The starting design is a nanobody modelled against a helical face of the DUF3263 domain-containing protein from Kocuria.

Target sequence: MSAPTTTAHHGALRFGLPPDEAFPAELRALSMTELQVLHSRMCRQLDQEYLTAPYGPHPCTTGRLQDVLGELDAREGA

Starting nanobody: DVQLQESGGGLVQAGGSLRLSCAASGSISKLSQMGWWRQAPGKEREFVARIISEDDTLLADSVKGRFTISIDSAENTLALQMNRLKPEDTAVYYCFAIGRRDYWGQGTQVTVSS

In silico complex, binder last:
Amino acid sequence: MSAPTTTAHHGALRFGLPPDEAFPAELRALSMTELQVLHSRMCRQLDQEYLTAPYGPHPCTTGRLQDVLGELDAREGA
Amino acid sequence: DVQLQESGGGLVQAGGSLRLSCAASGSISKLSQMGWWRQAPGKEREFVARIISEDDTLLADSVKGRFTISIDSAENTLALQMNRLKPEDTAVYYCFAIGRRDYWGQGTQVTVSS
């Protein structure tokens, strides 16, 4: 058992998360570090869609980012 | 909730400059990013710029080198400095912010005459 979820995925901070890639089913199960990595990936995905999508970001991307921010906010308010 | 109010629009001749402002109030500490979209008559909305931090900004290719996005955190005010304006920059400019939901201002008209 040698696969820490957050450290092994730091390279993903610079890459987006396209709508067809898996998204965690339970955000509450993620560590704060995993959530922050996911937030960064969603911001990078939004960047790609801002620059390439003539009609605006994909609704899946905006919804996923909102879910991540909601979970981050819930933890900070606790 | 977050409230956004744009200002600074108007009529300017080509080659001129304008500075748009967007005042943000409410739960602004939870925002992930702020920025600007624009919509010209008869066209779809177009991304202009977004800012996450003073070191993390993004501008559309059509405005790079002419527009600058910044934020005054002491006044919670987003700014868009628009230089060397062209007639194709004519549009309603909308401030946006992203947090638990998308927040939008009411828009401010920018008209660039030739």
């Amino acid at each position: 058992m040698s696969a820490p979820t957050t450290t092994a995925h730091h390279g993903a901070l610079r890459f987006g998360l396209p709508p067809d890639e898996a998204f965690p089913a339970e955000l509450r199960a993620l560590s704060m570090t995993e959530l922050q990595v996911l937030h960064s990936r969603m911001c990078r995905q939004l960047d790609q869609e801002y620059l390439t999508a003539p009609y605006g970001p994909h609704p899946c991307t905006t919804g996923r980012l909102q879910d991540v921010l909601g979970e981050l906010d819930a933890r900070e308010g606790a | 909730d977050v409230q956004l109010q744009e200002s600074g629009g108007g009529l300017v001749q080509a080659g001129g400059s304008l500075r748009l402002s967007c005042a943000a109030s409410g739960s602004i500490s939870k925002l992930s990013q702020m920025g600007w979209w624009r919509q010209a008559p008869g066209k779809e909305r177009e991304f202009v710029a977004r800012i996450i931090s003073e070191d993390d900004t993004l501008l559309a290719d059509s405005v790079k080198g002419r527009f600058t996005i910044s934020i005054d955190s002491a006044e919670n005010t987003l700014a868009l400095q628009m230089n060397r304006l062209k007639p194709e920059d004519t549009a309603v400019y909308y401030c946006f912010a992203i947090g638990r939901r998308d927040y939008w201002g009411q828009g401010t008209q920018v008209t660039v005459s030739s």

Numbering runs sequentially along each chain, without an antibody scheme. All structures and effects here are computed, from comparisons of predicted interfaces, and none is measured.

The binder's Gln33, Trp37, Phe47 and Phe96 gather around the target's Tyr50. In CDR2, Arg50 and Asp56 form salt bridges with the target's Asp47 and Arg44, while CDR1 and CDR3 reach its His39, Leu65, Leu69 and Asp73. Each mutant is built on and compared with the current lead, initially this design.

Ser32→Asn + Gly99→Leu ranks far lower, with no reliable pose. In CDR1, Ser32 hydrogen-bonds to the target's His39 and rests on Leu69, which Gly99 of CDR3 grazes. Either larger residue might crowd this spot.

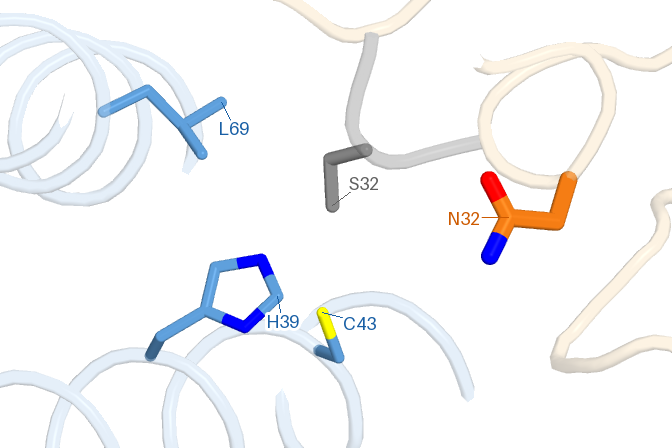
Ser32→Asn overlaid on the earlier pose near the target's His39 and Leu69, with the old side chain gray, the new orange and target residues blue. These views use one predicted model apiece and draw its polar contacts as dashes; the text follows the consensus of the predictions, so the two can differ.

The predicted effect of Lys30→Tyr + Ile98→Tyr is strongly negative. Tyrosine cannot keep Lys30's salt bridges to the target's Asp73 and Glu76, and is bulkier than Ile98, which lies against Leu65. Without a dependable pose, the cause stays open.

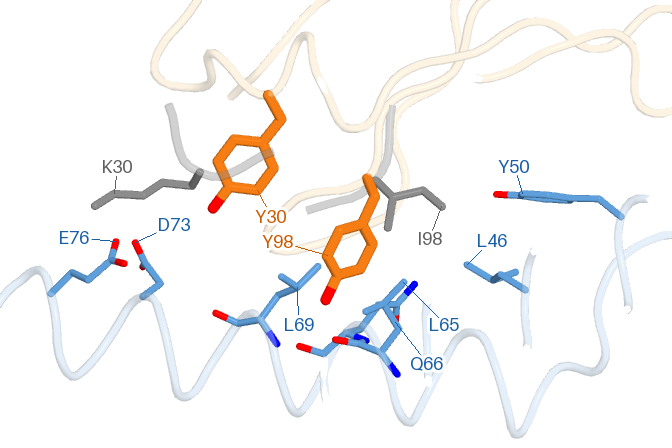
Lys30→Tyr and Ile98→Tyr overlaid on the earlier pose near the target's Leu65, Asp73 and Glu76.

Leu58→Phe + Arg100→Asn is predicted to bind much more weakly, and its placement is uncertain. Leu58 fits against the target's Asp47 and Leu51, and Arg100 against Asp73. A rigid ring may fit poorly, or the lost positive charge may matter.

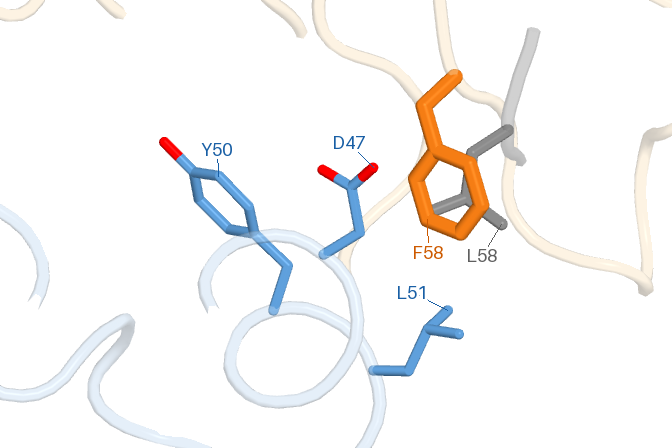
Leu58→Phe beside the target's Asp47 and Leu51.

Leu58→Arg + Gly99→Phe ranks far lower. It brings charge toward the target's nonpolar Leu51 and bulk toward Gln66 and Leu69. Either could be disruptive, but no trustworthy pose shows how.

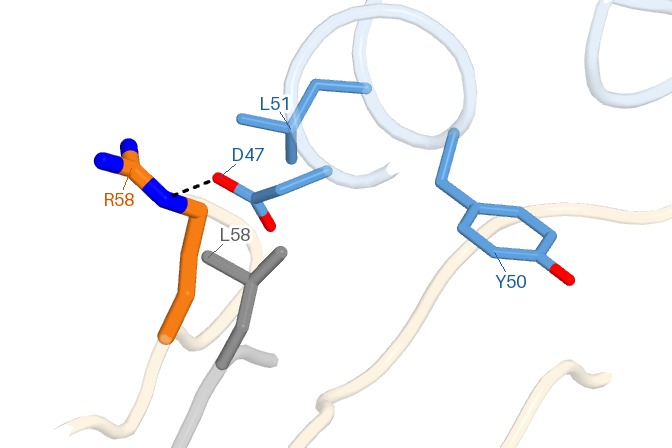
Leu58→Arg beside the target's Asp47 and Leu51.

For Ser32→Tyr alone, the predicted effect is strongly negative and the pose unresolved. In these surroundings, a large ring apparently cannot replace the small hydroxyl that bonds to the target's His39.

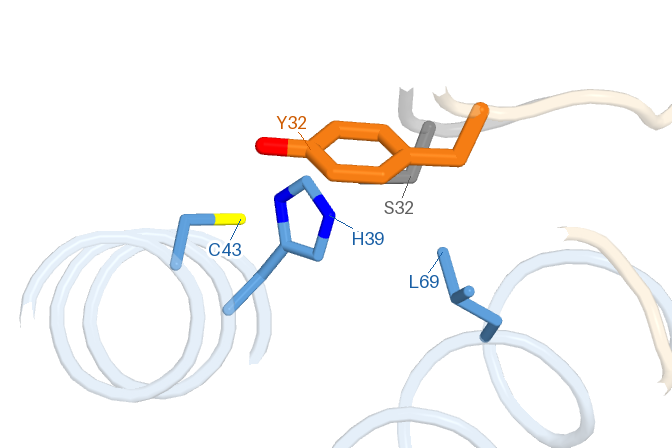
Ser32→Tyr near the target's His39, Cys43 and Leu69.

Arg100→Ala ranks lower. Arginine lies against the target's Asp73, whereas alanine only brushes Gln66, so the loss probably reflects reduced contact and less positive charge beside an acid.

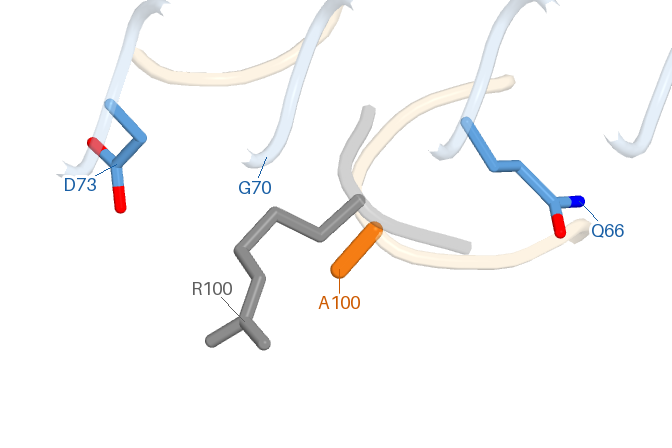
Arg100→Ala near the target's Gln66 and Asp73.

Gln33→Leu + Asp56→Trp is predicted to bind far more weakly, without a settled pose. The new side chains can reproduce neither Gln33's hydrogen bond to the target's Tyr50 nor Asp56's salt bridge to Arg44. Either loss could be responsible.

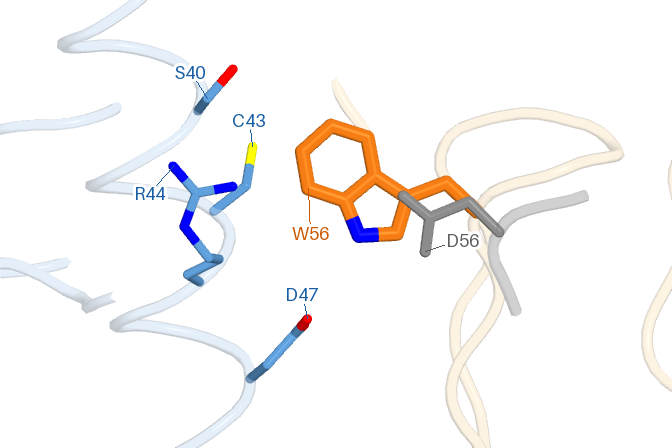
Asp56→Trp near the target's Arg44 and Asp47.

Ser32→Tyr + Gln33→Tyr ranks higher and becomes the current lead. Where glutamine engaged the target's Tyr50, Tyr33 packs against Cys43, Leu46, Tyr50 and Leu65 and hydrogen-bonds to Asp47's side chain and backbone. Tyr32 rests on Leu69, and the binder's Leu31 takes over the bond to His39 through its backbone, although Lys30 leaves Asp73 and Trp37 leaves Tyr50.

Since Ser32→Tyr alone ranks far lower, Tyr33 makes the difference, probably by anchoring the loop with a ring for the nonpolar patch and a hydroxyl for the acid.

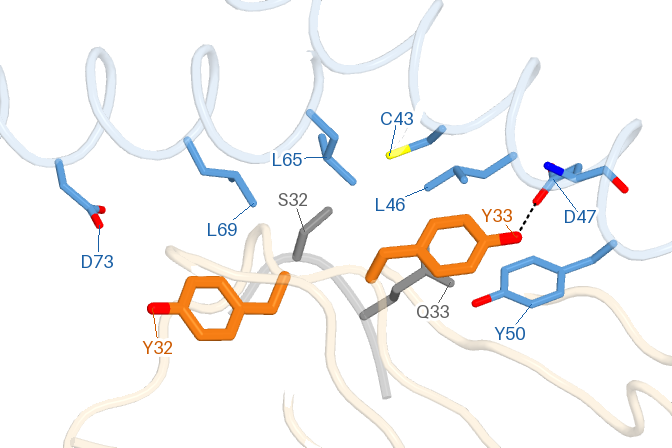
Ser32→Tyr and Gln33→Tyr among the target's Cys43, Leu46, Asp47, Tyr50, Leu65 and Leu69.

Phe96→Arg has a positive predicted effect and is carried forward. At the base of CDR3, packing against the target's Tyr50 gives way to a hydrogen bond, which suits that residue's polar hydroxyl. The binder's Trp37 returns to Tyr50, and Tyr32 now packs against and bonds to Asp73. These gains seem to outweigh losses that include Asp102's bond to the target's Gln66.

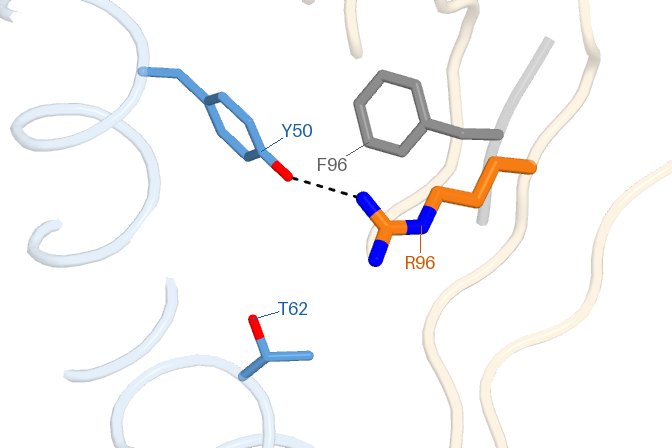
Phe96→Arg beside the target's Tyr50 and Thr62.

Leu31→Lys + Tyr33→Arg ranks far lower and yields no credible pose. Leu31 lies on the target's His39, and Tyr33 covers the patch around Leu46 and Leu65. Flexible, charged side chains plausibly suit these surfaces poorly, even with Asp47 nearby.

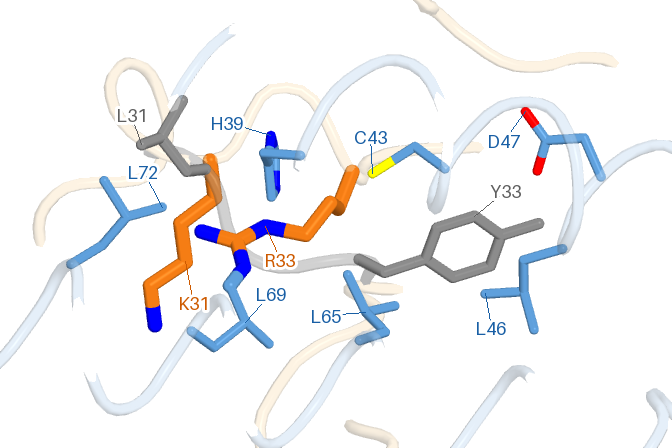
Leu31→Lys and Tyr33→Arg near the target's His39, Leu46, Asp47 and Leu65.

Leu59→Phe + Arg101→Asp leaves the ranking about level, so the current lead stays. Before and after, these positions only skim the target's Leu51 and Gln66, respectively, which may explain why even a charge reversal is tolerated.

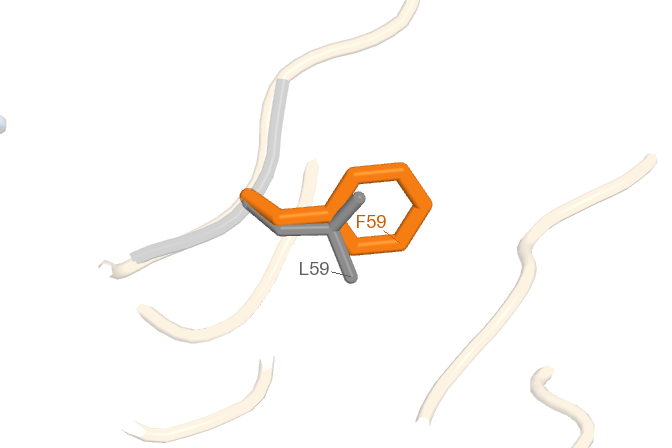
Leu59→Phe, with no target residue close enough to draw.

With Tyr32→His + Arg50→Lys, predicted binding is much weaker and the pose doubtful. Histidine is shorter than the tyrosine reaching the target's Asp73. Lysine keeps the charge of Arg50, which pairs with Asp47 despite the target's nearby Arg44, but alters its reach and geometry. Either change may be too much.

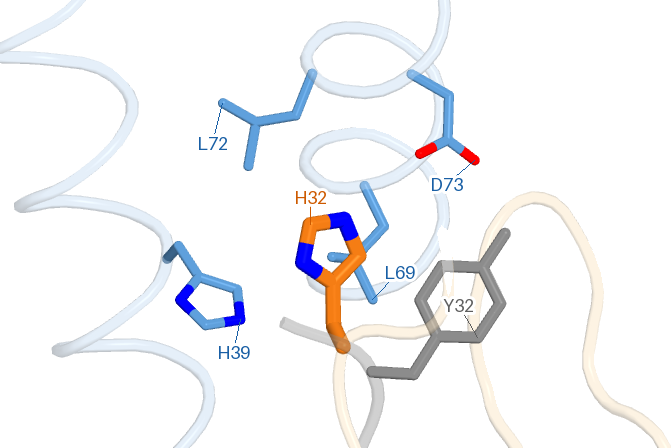
Tyr32→His overlaid on the earlier pose near the target's Leu69 and Asp73.

Leu31→Trp + Arg100→Ala ranks higher and becomes the current lead. Trp31 keeps leucine's packing and backbone bond with the target's His39, spreads onto Gln36 and Leu72, and hydrogen-bonds to Glu76, as an indole ring with its NH can. The binder's Ile98 meanwhile loses its packing against Thr62 and Leu65.

Arg100 is already marginal in this background, so trimming it may now cost little. The contacts point to tryptophan, although no mutant tests it alone.

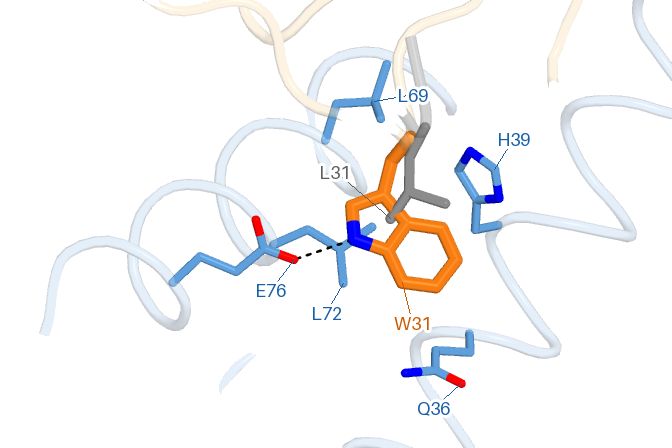
Leu31→Trp among the target's Gln36, His39, Leu72 and Glu76.

The predicted effect of Arg101→His is neutral, and it is not kept. Both residues merely graze the target's Gln66, consistent with a peripheral position.

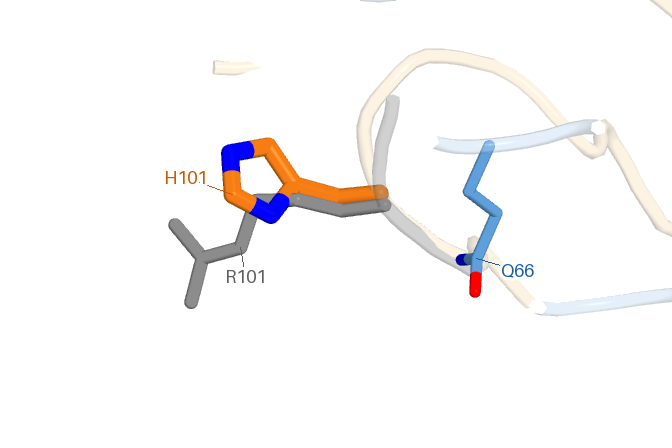
Arg101→His near the target's Gln66.

Ile52→Met ranks about the same, leaving the current lead in place. Both nonpolar side chains rest on the target's Cys43, which seems to accept either shape.

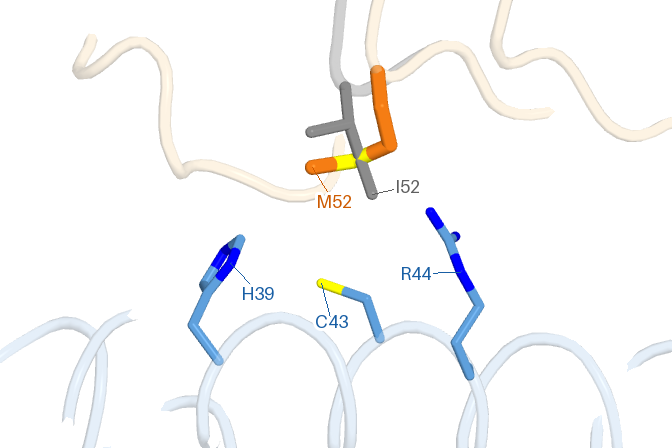
Ile52→Met beside the target's Cys43.

Tyr32→Phe + Ala100→Tyr is predicted to bind more weakly. Phe32 stays on the target's Leu69 but loses both packing and the hydrogen bond with Asp73. Tyr100 now leans on Asp73 and Trp31 gains Leu69, yet this packing apparently cannot make up for the missing hydroxyl.

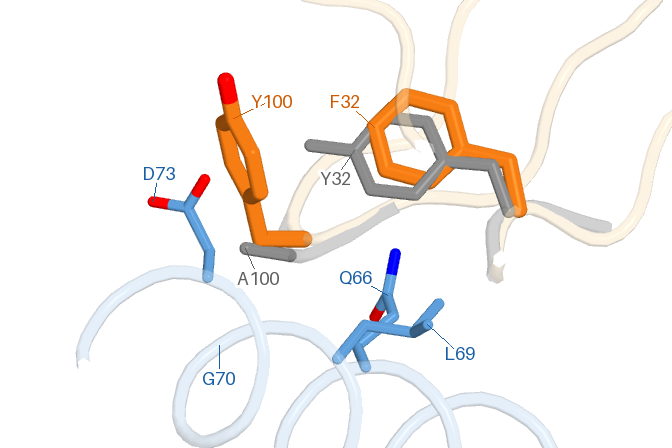
Tyr32→Phe and Ala100→Tyr near the target's Leu69 and Asp73.

Asp56→Glu + Arg96→Leu ranks far lower. Glu56 preserves the salt bridge to the target's Arg44, but Leu96 loses the hydrogen bond to Tyr50 and hardly reaches it. Position 96 is the likelier cause, though not isolated, and regained contacts with the target's Leu51, Leu65 and Gln66 do not compensate.

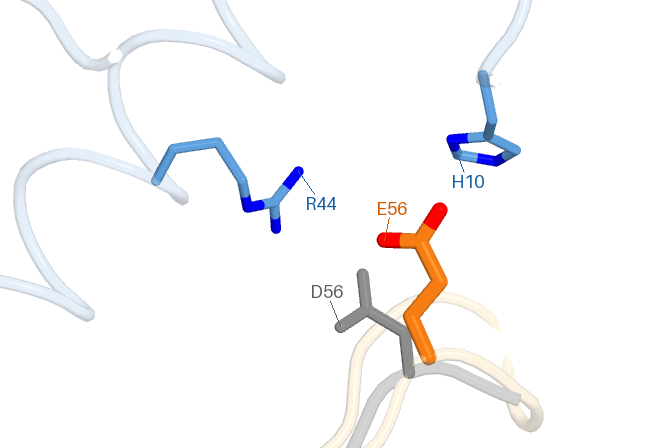
Asp56→Glu near the target's His10 and Arg44.

The predicted effect of Tyr32→Leu + Gly99→Lys is strongly negative. Lys99 gains a salt bridge to the target's Asp73, but Leu32 gives up that residue and only skims His39 and Leu69. Trp31 also loses its backbone bond to His39, suggesting that Tyr32 helps seat CDR1.

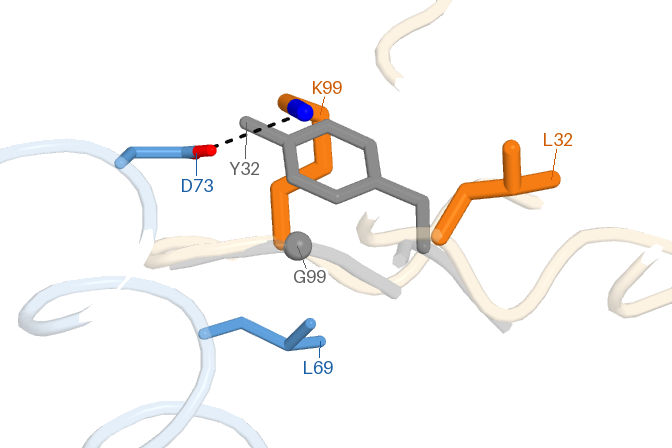
Tyr32→Leu and Gly99→Lys near the target's Leu69 and Asp73.

Tyr32→Arg + Ile98→Tyr is predicted to bind far more weakly. Arg32 trades the target's Asp73 for a salt bridge to Glu76 and contact with Leu72, while position 98 shifts from Gln66 to Leu46, Thr62 and Leu65. Trp31 loses its hold on Gln36 and His39, so the new contacts may come at the price of displacing it.

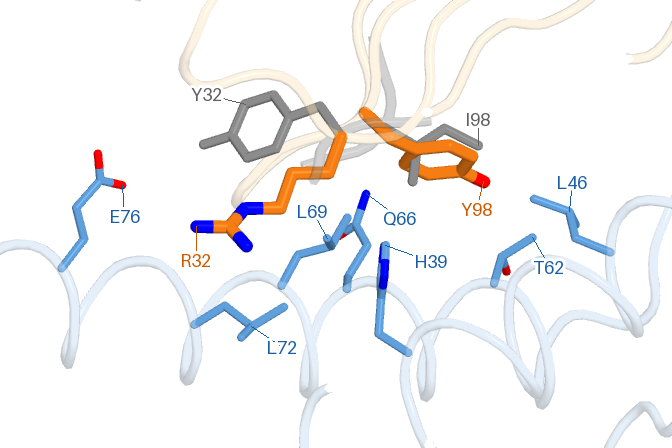
Tyr32→Arg and Ile98→Tyr near the target's His39, Leu46, Thr62, Leu72 and Glu76.

The best design overall carries Leu31→Trp + Ser32→Tyr + Gln33→Tyr + Phe96→Arg + Arg100→Ala. It ranks far higher than the start, with a confidently predicted interface.

Final nanobody: DVQLQESGGGLVQAGGSLRLSCAASGSISKWYYMGWWRQAPGKEREFVARIISEDDTLLADSVKGRFTISIDSAENTLALQMNRLKPEDTAVYYCRAIGARDYWGQGTQVTVSS

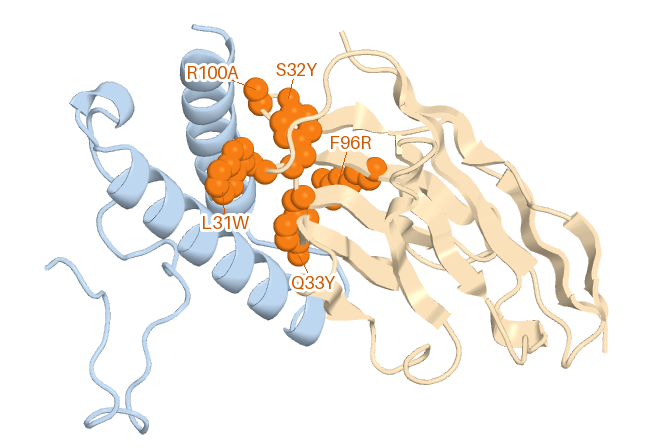
The final complex, with the target pale blue, the binder pale orange and side chains that differ from the start as orange spheres.

Against this target, the predictions favor a run of CDR1 aromatics that both pack and hydrogen-bond. Trp31 covers the target's Gln36, His39 and Leu72 and bonds to Glu76. Tyr32 spans Leu69 and Asp73, but is favored only alongside Tyr33, which covers Cys43, Leu46 and Leu65 and bonds to Asp47. The target's Tyr50 is best served by a long polar donor, Arg96, with the framework's Trp37 and Phe47 around it.

In CDR2, the favored designs retain Arg50 and Asp56 opposite the target's Asp47 and Arg44, Leu58 against Leu51, and a nonpolar residue at 52, though only 52 is varied alone. Binder positions 59 and 101 appear permissive. The predictions discourage replacing Tyr32, Tyr33 or Arg96 and, on evidence from paired changes, enlarging Ile98 or Gly99. New salt bridges do not appear to pay when they come with a loosened CDR1.